The target was a bacterial microcompartment domain-containing protein from Eubacteriaceae.

Target sequence: MKVKYQFISNPDSNTVRLVQGRMRPAERKRMEEGQMPDFGAFLLIQGTIPEMIQAADISVKASDVVSFELVGNCPQSFITIVIAGKIRSVQTALKAVLAARDNRTDDILGSFA

Its site combined a strand, K4 to S9, with a helical surface where the nonpolar I87, L94 and L98 lay among R88, Q91, K95, R101 and D102. A loop carrying R104 and D107 led on to a hydrophobic patch formed by I108, L109 and F112.

The binder was a 72-residue minibinder with four helices.

Starting sequence: SLSDEIRRKLDALVDENPEVALIEQADLIGDDDLFQAIITFTGNGGDDPAIAQALRERAVNGAVEYLAKRLA

Co-folded model of the target and the binder:
């Protein structure tokens, strides 16, 4: 499986600080100024740069979430992004990302049409 | 029966791609606790077969009930 992810619901304030510490300064400033939605959940996704750019785009189109990179060194050219928002919105984003990863054309109801 | 046909199809989807099939089935039935349990389990490697079976049973049983009502 090409995409590694971790889901964190209702993150502790110390967990939020770990995420903030790896954000680019402009994005961290926007978060501090209240210019991002409430964070009921974080979805951390890791993969190649093209995969993560697409995952971010899919996520923000599928639900009311924000996306941003967690900066850091990765010797294998993988990057980590965060998808953040209300718990249900982040769940919807993950579903959309995994569907696109697998090139699904129909949802589960279509399988029974 | 309709329920038996639905179950066979859902089991086949889970066998083919358990990660996607299980979260789709949890989302279909609106079971957010199950959805979160599946993605947490999968994100942690998904190595415990007893947990995997319990999640699968809850997802498939719920989805069979939902689809049987919808398609009846």
């Amino acid at each position: 499986m090409k995409v590694k992810y971790q889901f964190i619901s209702n993150p502790d304030s110390n967990t939020v600080r770990l995420v903030q510490g790896r954000m680019r300064p402009a994005e961290r400033k926007r978060m501090e100024e209240g210019q991002m939605p409430d964070f009921g959940a974080f979805l951390l996704i890791q993969g190649t740069i093209p995969e993560m750019i697409q995952a971010a785009d899919i996520s923000v189109k599928a639900s009311d979430v924000v996306s941003f990179e967690l900066v850091g060194n990765c010797p294998q050219s993988f990057i980590t992004i965060v998808i953040a928002g209300k718990i249900r919105s982040v769940q919807t984003a993950l579903k959309a990302v995994l569907a696109a990863r697998d090139n699904r054309t129909d949802d589960i109801l279509g399988s029974f049409a | 029966s309709l329920s038996d046909e639905i179950r066979r199809k859902l089991d086949a989807l889970v066998d083919e791609n358990p990660e996607v099939a299980l979260i789709e089935q949890a989302d279909l039935i609106g079971d957010d606790d199950l959805f979160q349990a599946i993605i947490t389990f999968t994100g942690n490697g998904g190595d415990d077969p007893a947990i995997a079976q319990a999640l699968r049973e809850r997802a498939v049983n719920g989805a069979v009930e939902y689809l049987a009502k919808r398609l009846a």

All structures and binding outcomes described here were predicted by computation, and none was measured in a laboratory. Each round applied mutations to the incumbent, the best binder up to that point, and the variant was ranked against it.

## Round 1

K9->V/N44->Y gave a poorer predicted binder than the starting design. Binder K9, in helix 1, had rested against target F112, while N44, in helix 3, had only grazed target Q6. The variant could not be placed reliably on the target, so its contacts offered no explanation.

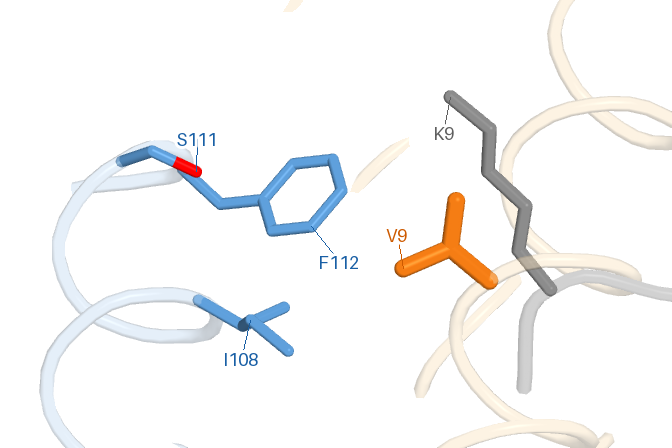
K9->V near target I108, S111 and F112, with the old side chain in gray, the new one in orange and target residues in blue. Each close-up shows one of several predicted models, with close polar atoms joined by dashes; some don't hold up in repeat predictions, and the text doesn't count them.

## Round 2

With D32->I/T40->N, predicted binding was much stronger, and both helix 3 mutations were carried forward. Binder position 32 exchanged a salt bridge with target R88 for nonpolar contact with I87. Where the threonine had no steady partner, binder N40 hydrogen-bonded to target Q6 and the backbone of F7, as an amide can do along an exposed strand. The pose also shifted, and neither mutation could be credited alone.

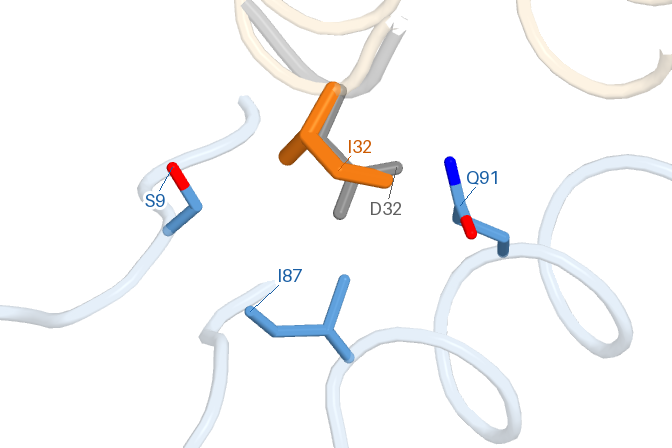
D32->I near target S9, I87 and Q91, with the old binder superimposed on the new pose.

## Round 3

I32->L/I39->V was superior by the score and became the incumbent. Binder L32 kept target I87 and also reached F7 and S9, while the smaller V39 retained target Y5, F7 and L94. Binder E19 and T42 gained hydrogen bonds to target Y5. Helix 3 may have settled more comfortably against the strand, though the two mutations were not separated.

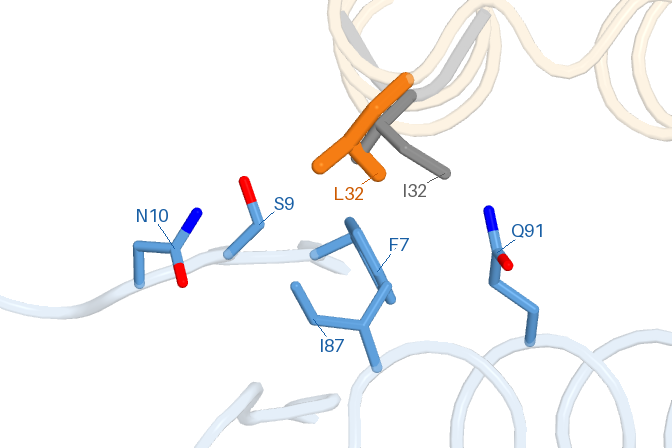
I32->L among target F7, S9, I87 and Q91.

## Round 4

D27->W made predicted binding much weaker. Binder D27, in helix 2, had formed salt bridges with target R88 and K95. Tryptophan lay against both, and against target Q91 and T92, but could not pair with their charges. The broader contact was apparently a poor exchange for a carboxylate between basic side chains.

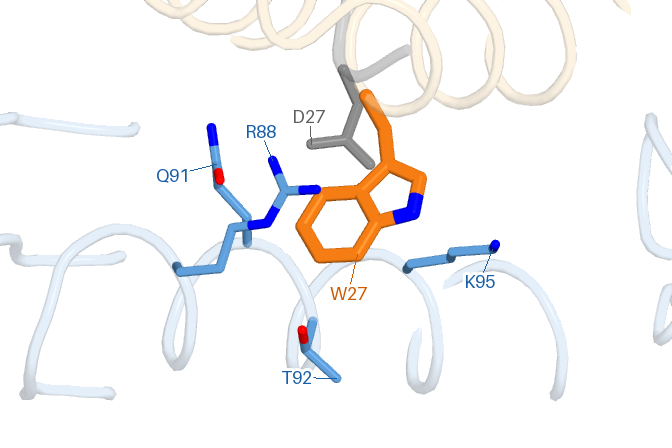
D27->W beside target R88, Q91, T92 and K95.

## Round 5

The V20->I/L32->T variant was far inferior by the score. Binder position 20, in helix 2, kept target L98 but traded I108 for the charged D102 and R104. Threonine at 32 only skimmed the surface that leucine had covered, and binder E24 lost its salt bridge to target R104. Poorer nonpolar packing at either mutated position could have been responsible.

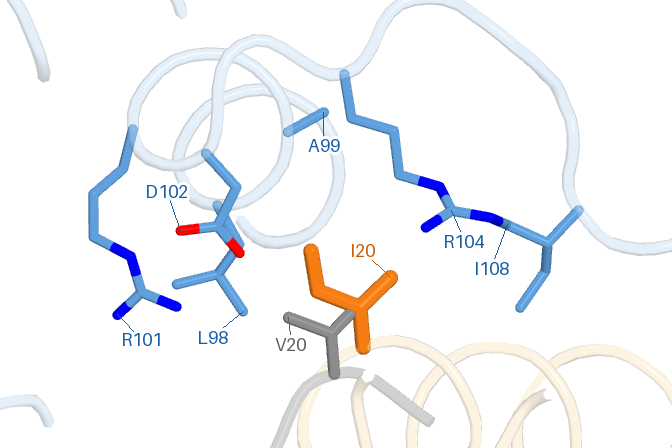
V20->I with target L98, D102, R104 and I108.

## Round 6

E24->R/N44->F produced a far poorer predicted binder. Binder E24, in helix 2, had paired with target R104 and hydrogen-bonded to the backbone of I108 and L109. Binder N44 had bonded to target Q6 and the backbone of Y5. Charge reversal and loss of the amide would be expected to disrupt those bonds, but there was no trustworthy pose in which to check.

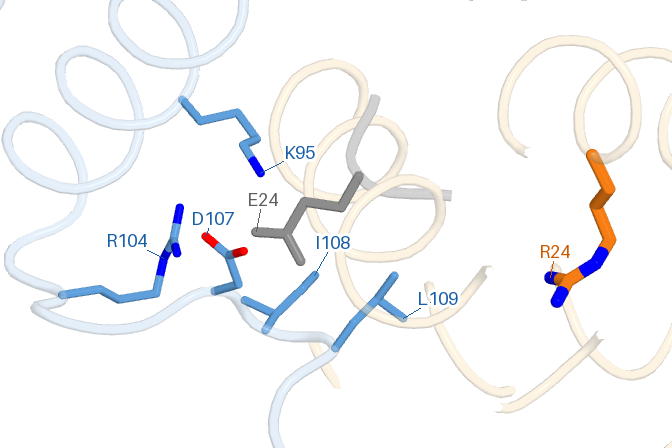
E24->R near target R104, D107, I108 and L109, with the variant superimposed on the earlier design's pose.

## Round 7

Predicted binding was far weaker after E24->Y/G43->A. The tyrosine lay toward target K95 and L98, giving up the glutamate's salt bridge and its bonds to the backbone of target I108 and L109. Binder G43, in helix 3, had shared a backbone hydrogen bond with target Y5, whereas alanine simply leaned on that residue. Its methyl group may have hindered the close approach of helix and strand.

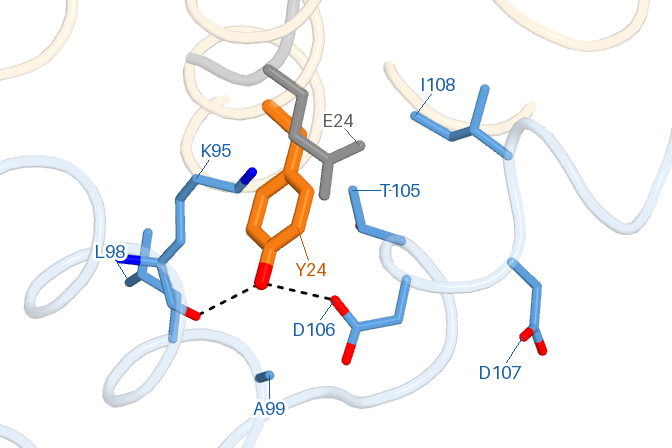
E24->Y among target K95, L98, T105 and D106.

## Round 8

K9->Y/N17->L was much inferior to the incumbent by the score. Binder K9 had touched target F112, and N17, in the loop after helix 1, had hydrogen-bonded to target D102. Neither replacement found a lasting partner. Binder I6 and L10 also lost target F112, suggesting that helix 1 had loosened from the hydrophobic patch.

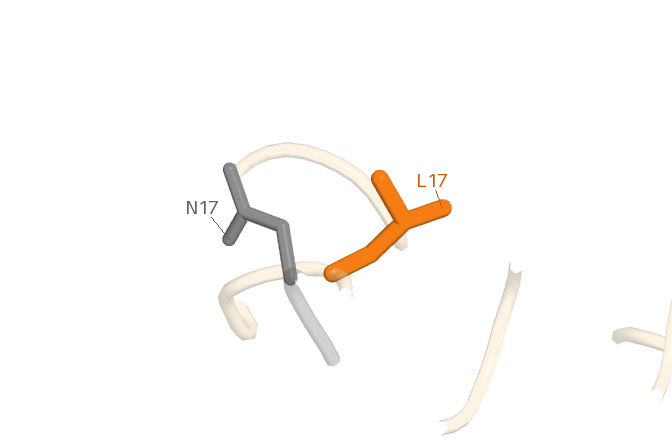
N17->L with the old binder superimposed on the new pose and no target residue near enough to draw.

## Round 9

I6->R/L13->Q, both in helix 1, weakened predicted binding. Binder R6 still met target F112, and Q13 added a hydrogen bond to the backbone of target I108, which leucine had only brushed. However, binder V20 lost target I108, and binder E24 lost its bond to the backbone of target L109. The new polar contact may have come at the expense of more useful ones.

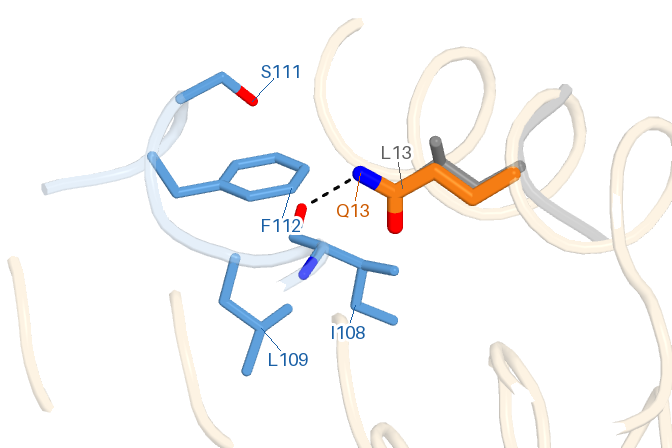
L13->Q beside target I108, L109, S111 and F112.

## Round 10

L10->V/N17->R yielded a much poorer predicted binder. Binder R17 formed a salt bridge with target D102 in place of a hydrogen bond, but the shorter V10 no longer reached target F112. Binder E19 also lost its salt bridge to target R101. The new charge pair apparently could not offset the losses around it.

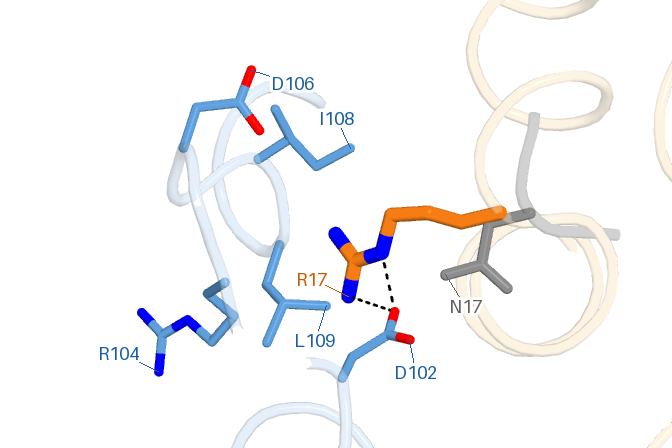
N17->R near target D102, R104 and D106.

## Round 11

By the score, K9->Q/E24->I was inferior. Binder Q9 lost the lysine's contact with target F112. Binder I24 still sat against target I108 and L109, but its side chain could neither bond to their backbone nor pair with R104. Nonpolar contact alone seemed insufficient here, although the mutation at 9 may have shared the blame.

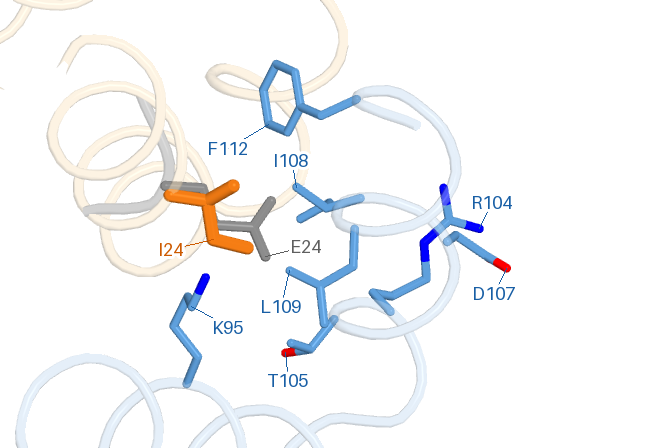
E24->I with target R104, D107, I108 and L109.

## Round 12

V20->D alone left predicted binding far weaker. Binder V20 had nestled against target L98 and I108. Aspartate left both and lay close to the like charge of target D102, while binder E24 lost its bond to the backbone of target I108. Lost hydrophobic contact and charge repulsion were both plausible causes.

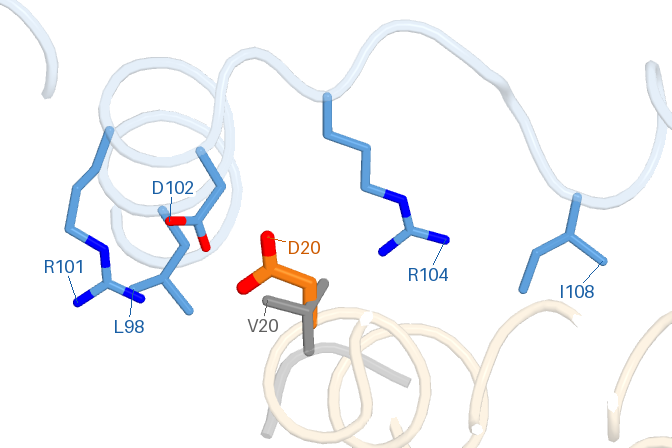
V20->D among target L98, D102, R104 and I108.

## Round 13

D27->N made a poorer predicted binder. Asparagine, similar in size but neutral, lost the salt bridges to target R88 and K95 and made only glancing contact with Q91 and K95. Together with the tryptophan result, this pointed to negative charge as the useful property at binder position 27.

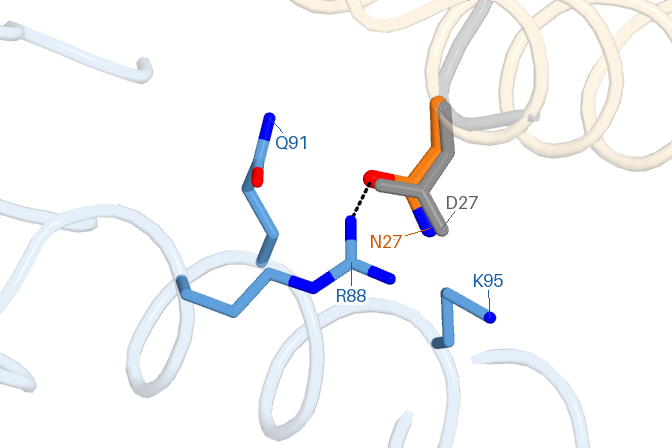
D27->N beside target R88, Q91 and K95.

## Round 14

T42->Y strengthened predicted binding and was carried forward. Binder T42, in helix 3, had hydrogen-bonded to target Y5, which the new tyrosine hardly touched. Other contacts also disappeared, including that of binder V20 with target L98 and the bond from binder N44 to the backbone of target Y5. The contacts did not explain the gain.

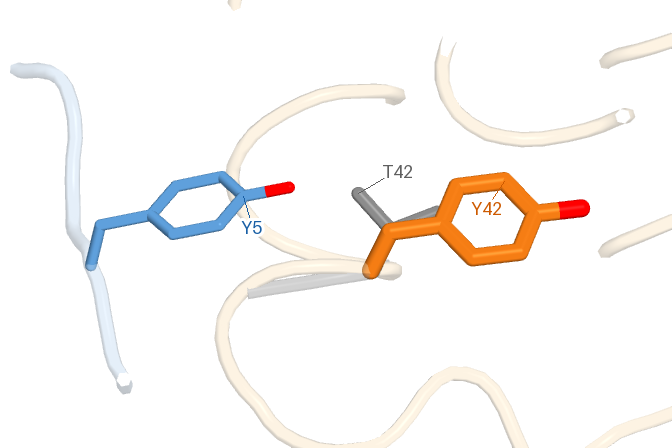
T42->Y next to target Y5.

## Round 15

L32->V left predicted binding about the same, and the incumbent kept its leucine. Valine held on to target I87 but no longer reached F7 or S9. Those strand contacts therefore seemed dispensable, provided that binder position 32 still offered a nonpolar side chain to target I87.

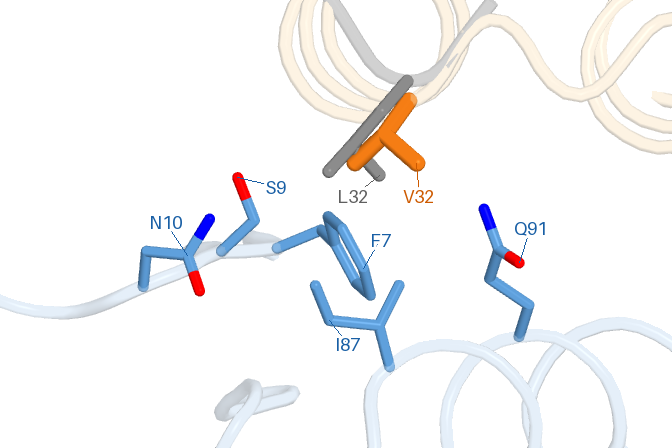
L32->V near target F7, S9 and I87.

## Round 16

L13->A/E24->Y proved inferior by the score. Binder position 13 was at the fringe of the target both before and after. Binder Y24 touched only target K95, abandoning the glutamate's packing and backbone bonds at target I108 and L109. That loss echoed round 7 and was the likelier cause, though tyrosine was never tested alone.

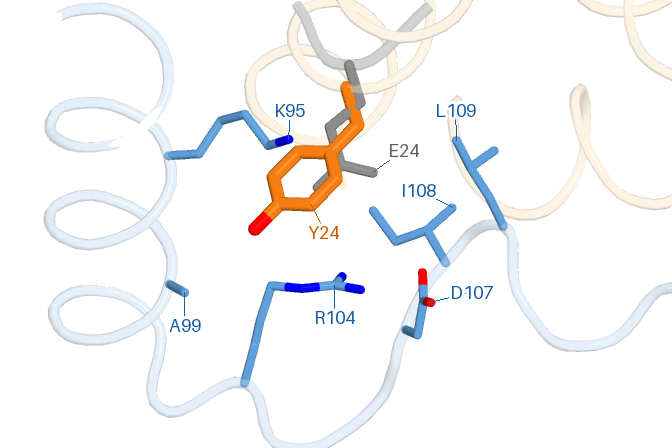
E24->Y with target K95, D107, I108 and L109.

## Round 17

Predicted binding was weaker with L13->H/Y42->M. Binder H13 lost the leucine's faint contact with target I108 and L109, and M42 remained peripheral, just brushing target K2 and Y5. Binder V20 lost target I108, while binder I23 gained target L94. These small changes gave no clear explanation.

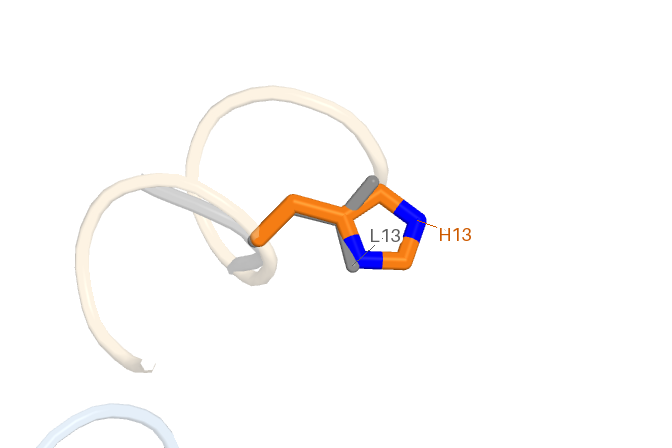
L13->H with the old binder overlaid on the new pose and no target residue within drawing range.

## Round 18

V39->A gave a better predicted binder, which became the incumbent. Alanine only lightly touched target Y5, F7 and L94, against which valine had packed, and binder V20 regained target L98. As with the trimming of this position in round 3, less bulk may have allowed the surrounding interface to fit more closely.

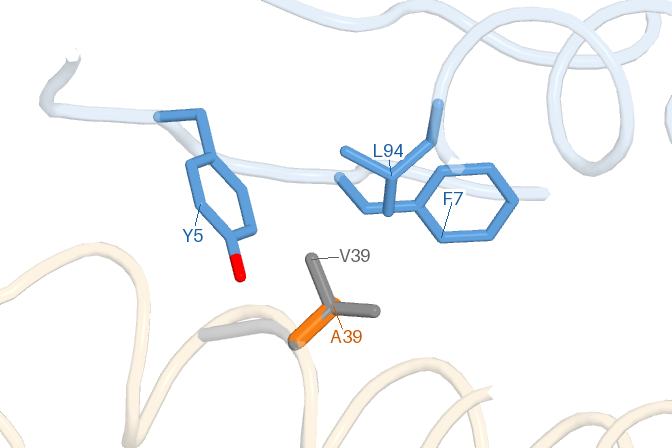
V39->A facing target Y5, F7 and L94.

## Round 19

F35->A/Q36->N, both in helix 3, was far inferior by the score. The ring of binder F35 had covered target F7, Q91 and L94, whereas alanine scarcely reached Q91. Binder N36 kept target F7 but lost the longer glutamine's hydrogen bonds to the side chain and backbone of target S9. Either loss, or both, could have driven the decline.

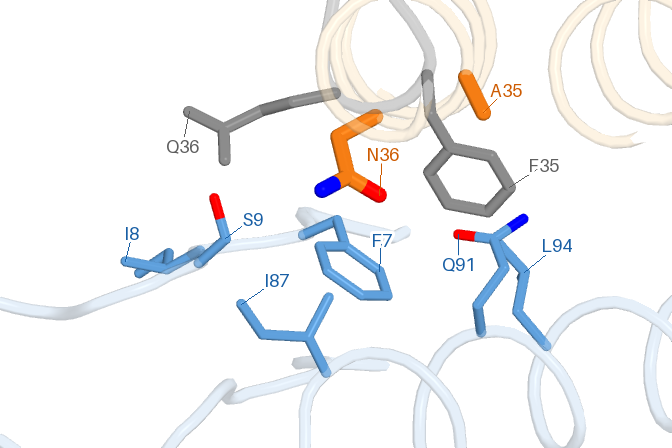
F35->A/Q36->N among target F7, S9, Q91 and L94.

## The best design and what the target favored

The round 18 design ranked highest and was a far better predicted binder than the start. It carried D32->L/I39->A/T40->N/T42->Y, all in helix 3, and its interface was modelled with confidence.

Final sequence: SLSDEIRRKLDALVDENPEVALIEQADLIGDLDLFQAIANFYGNGGDDPAIAQALRERAVNGAVEYLAKRLA

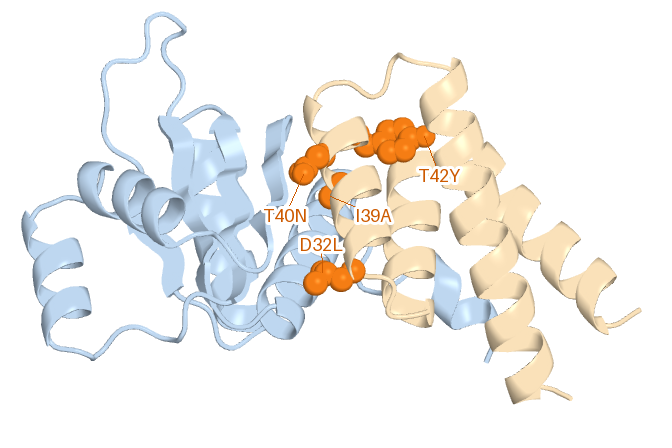
The whole final complex, with the target in pale blue, the binder in pale orange and side chains that differ from the start as orange spheres.

Along the target strand, the predictions favored a helix combining hydrogen bonds with well-fitted nonpolar packing. The binder amides Q36, N40 and N44 bonded to target S9, F7 and Q6, respectively, and binder G43 met target Y5 backbone to backbone. Binder F35 supplied an aromatic ring against target F7 and L94, and either leucine or valine at 32 served against target I87. Single mutations supported alanine over valine at 39 and, for unclear reasons, tyrosine over threonine at 42.

On binder helix 2, the predictions favored valine at 20 against target L98 and I108, aspartate at 27 between target R88 and K95, and glutamate at 24 bonded to the backbone of target I108 and L109. Binder K9, L10 and L13 covered the target's hydrophobic patch, and binder N17 bonded to target D102. The evidence for binder positions 9, 10, 13, 17, 24, 35, 36, 40, 43 and 44 came only from paired mutations and was less certain.

The predictions argued against an acid at binder position 20, removing the carboxylate at 24 or 27, shortening 35 and 36 together, and loosening helix 1 from target F112. Added contact was no guarantee of stronger predicted binding, particularly when it displaced a matched charge or a backbone hydrogen bond.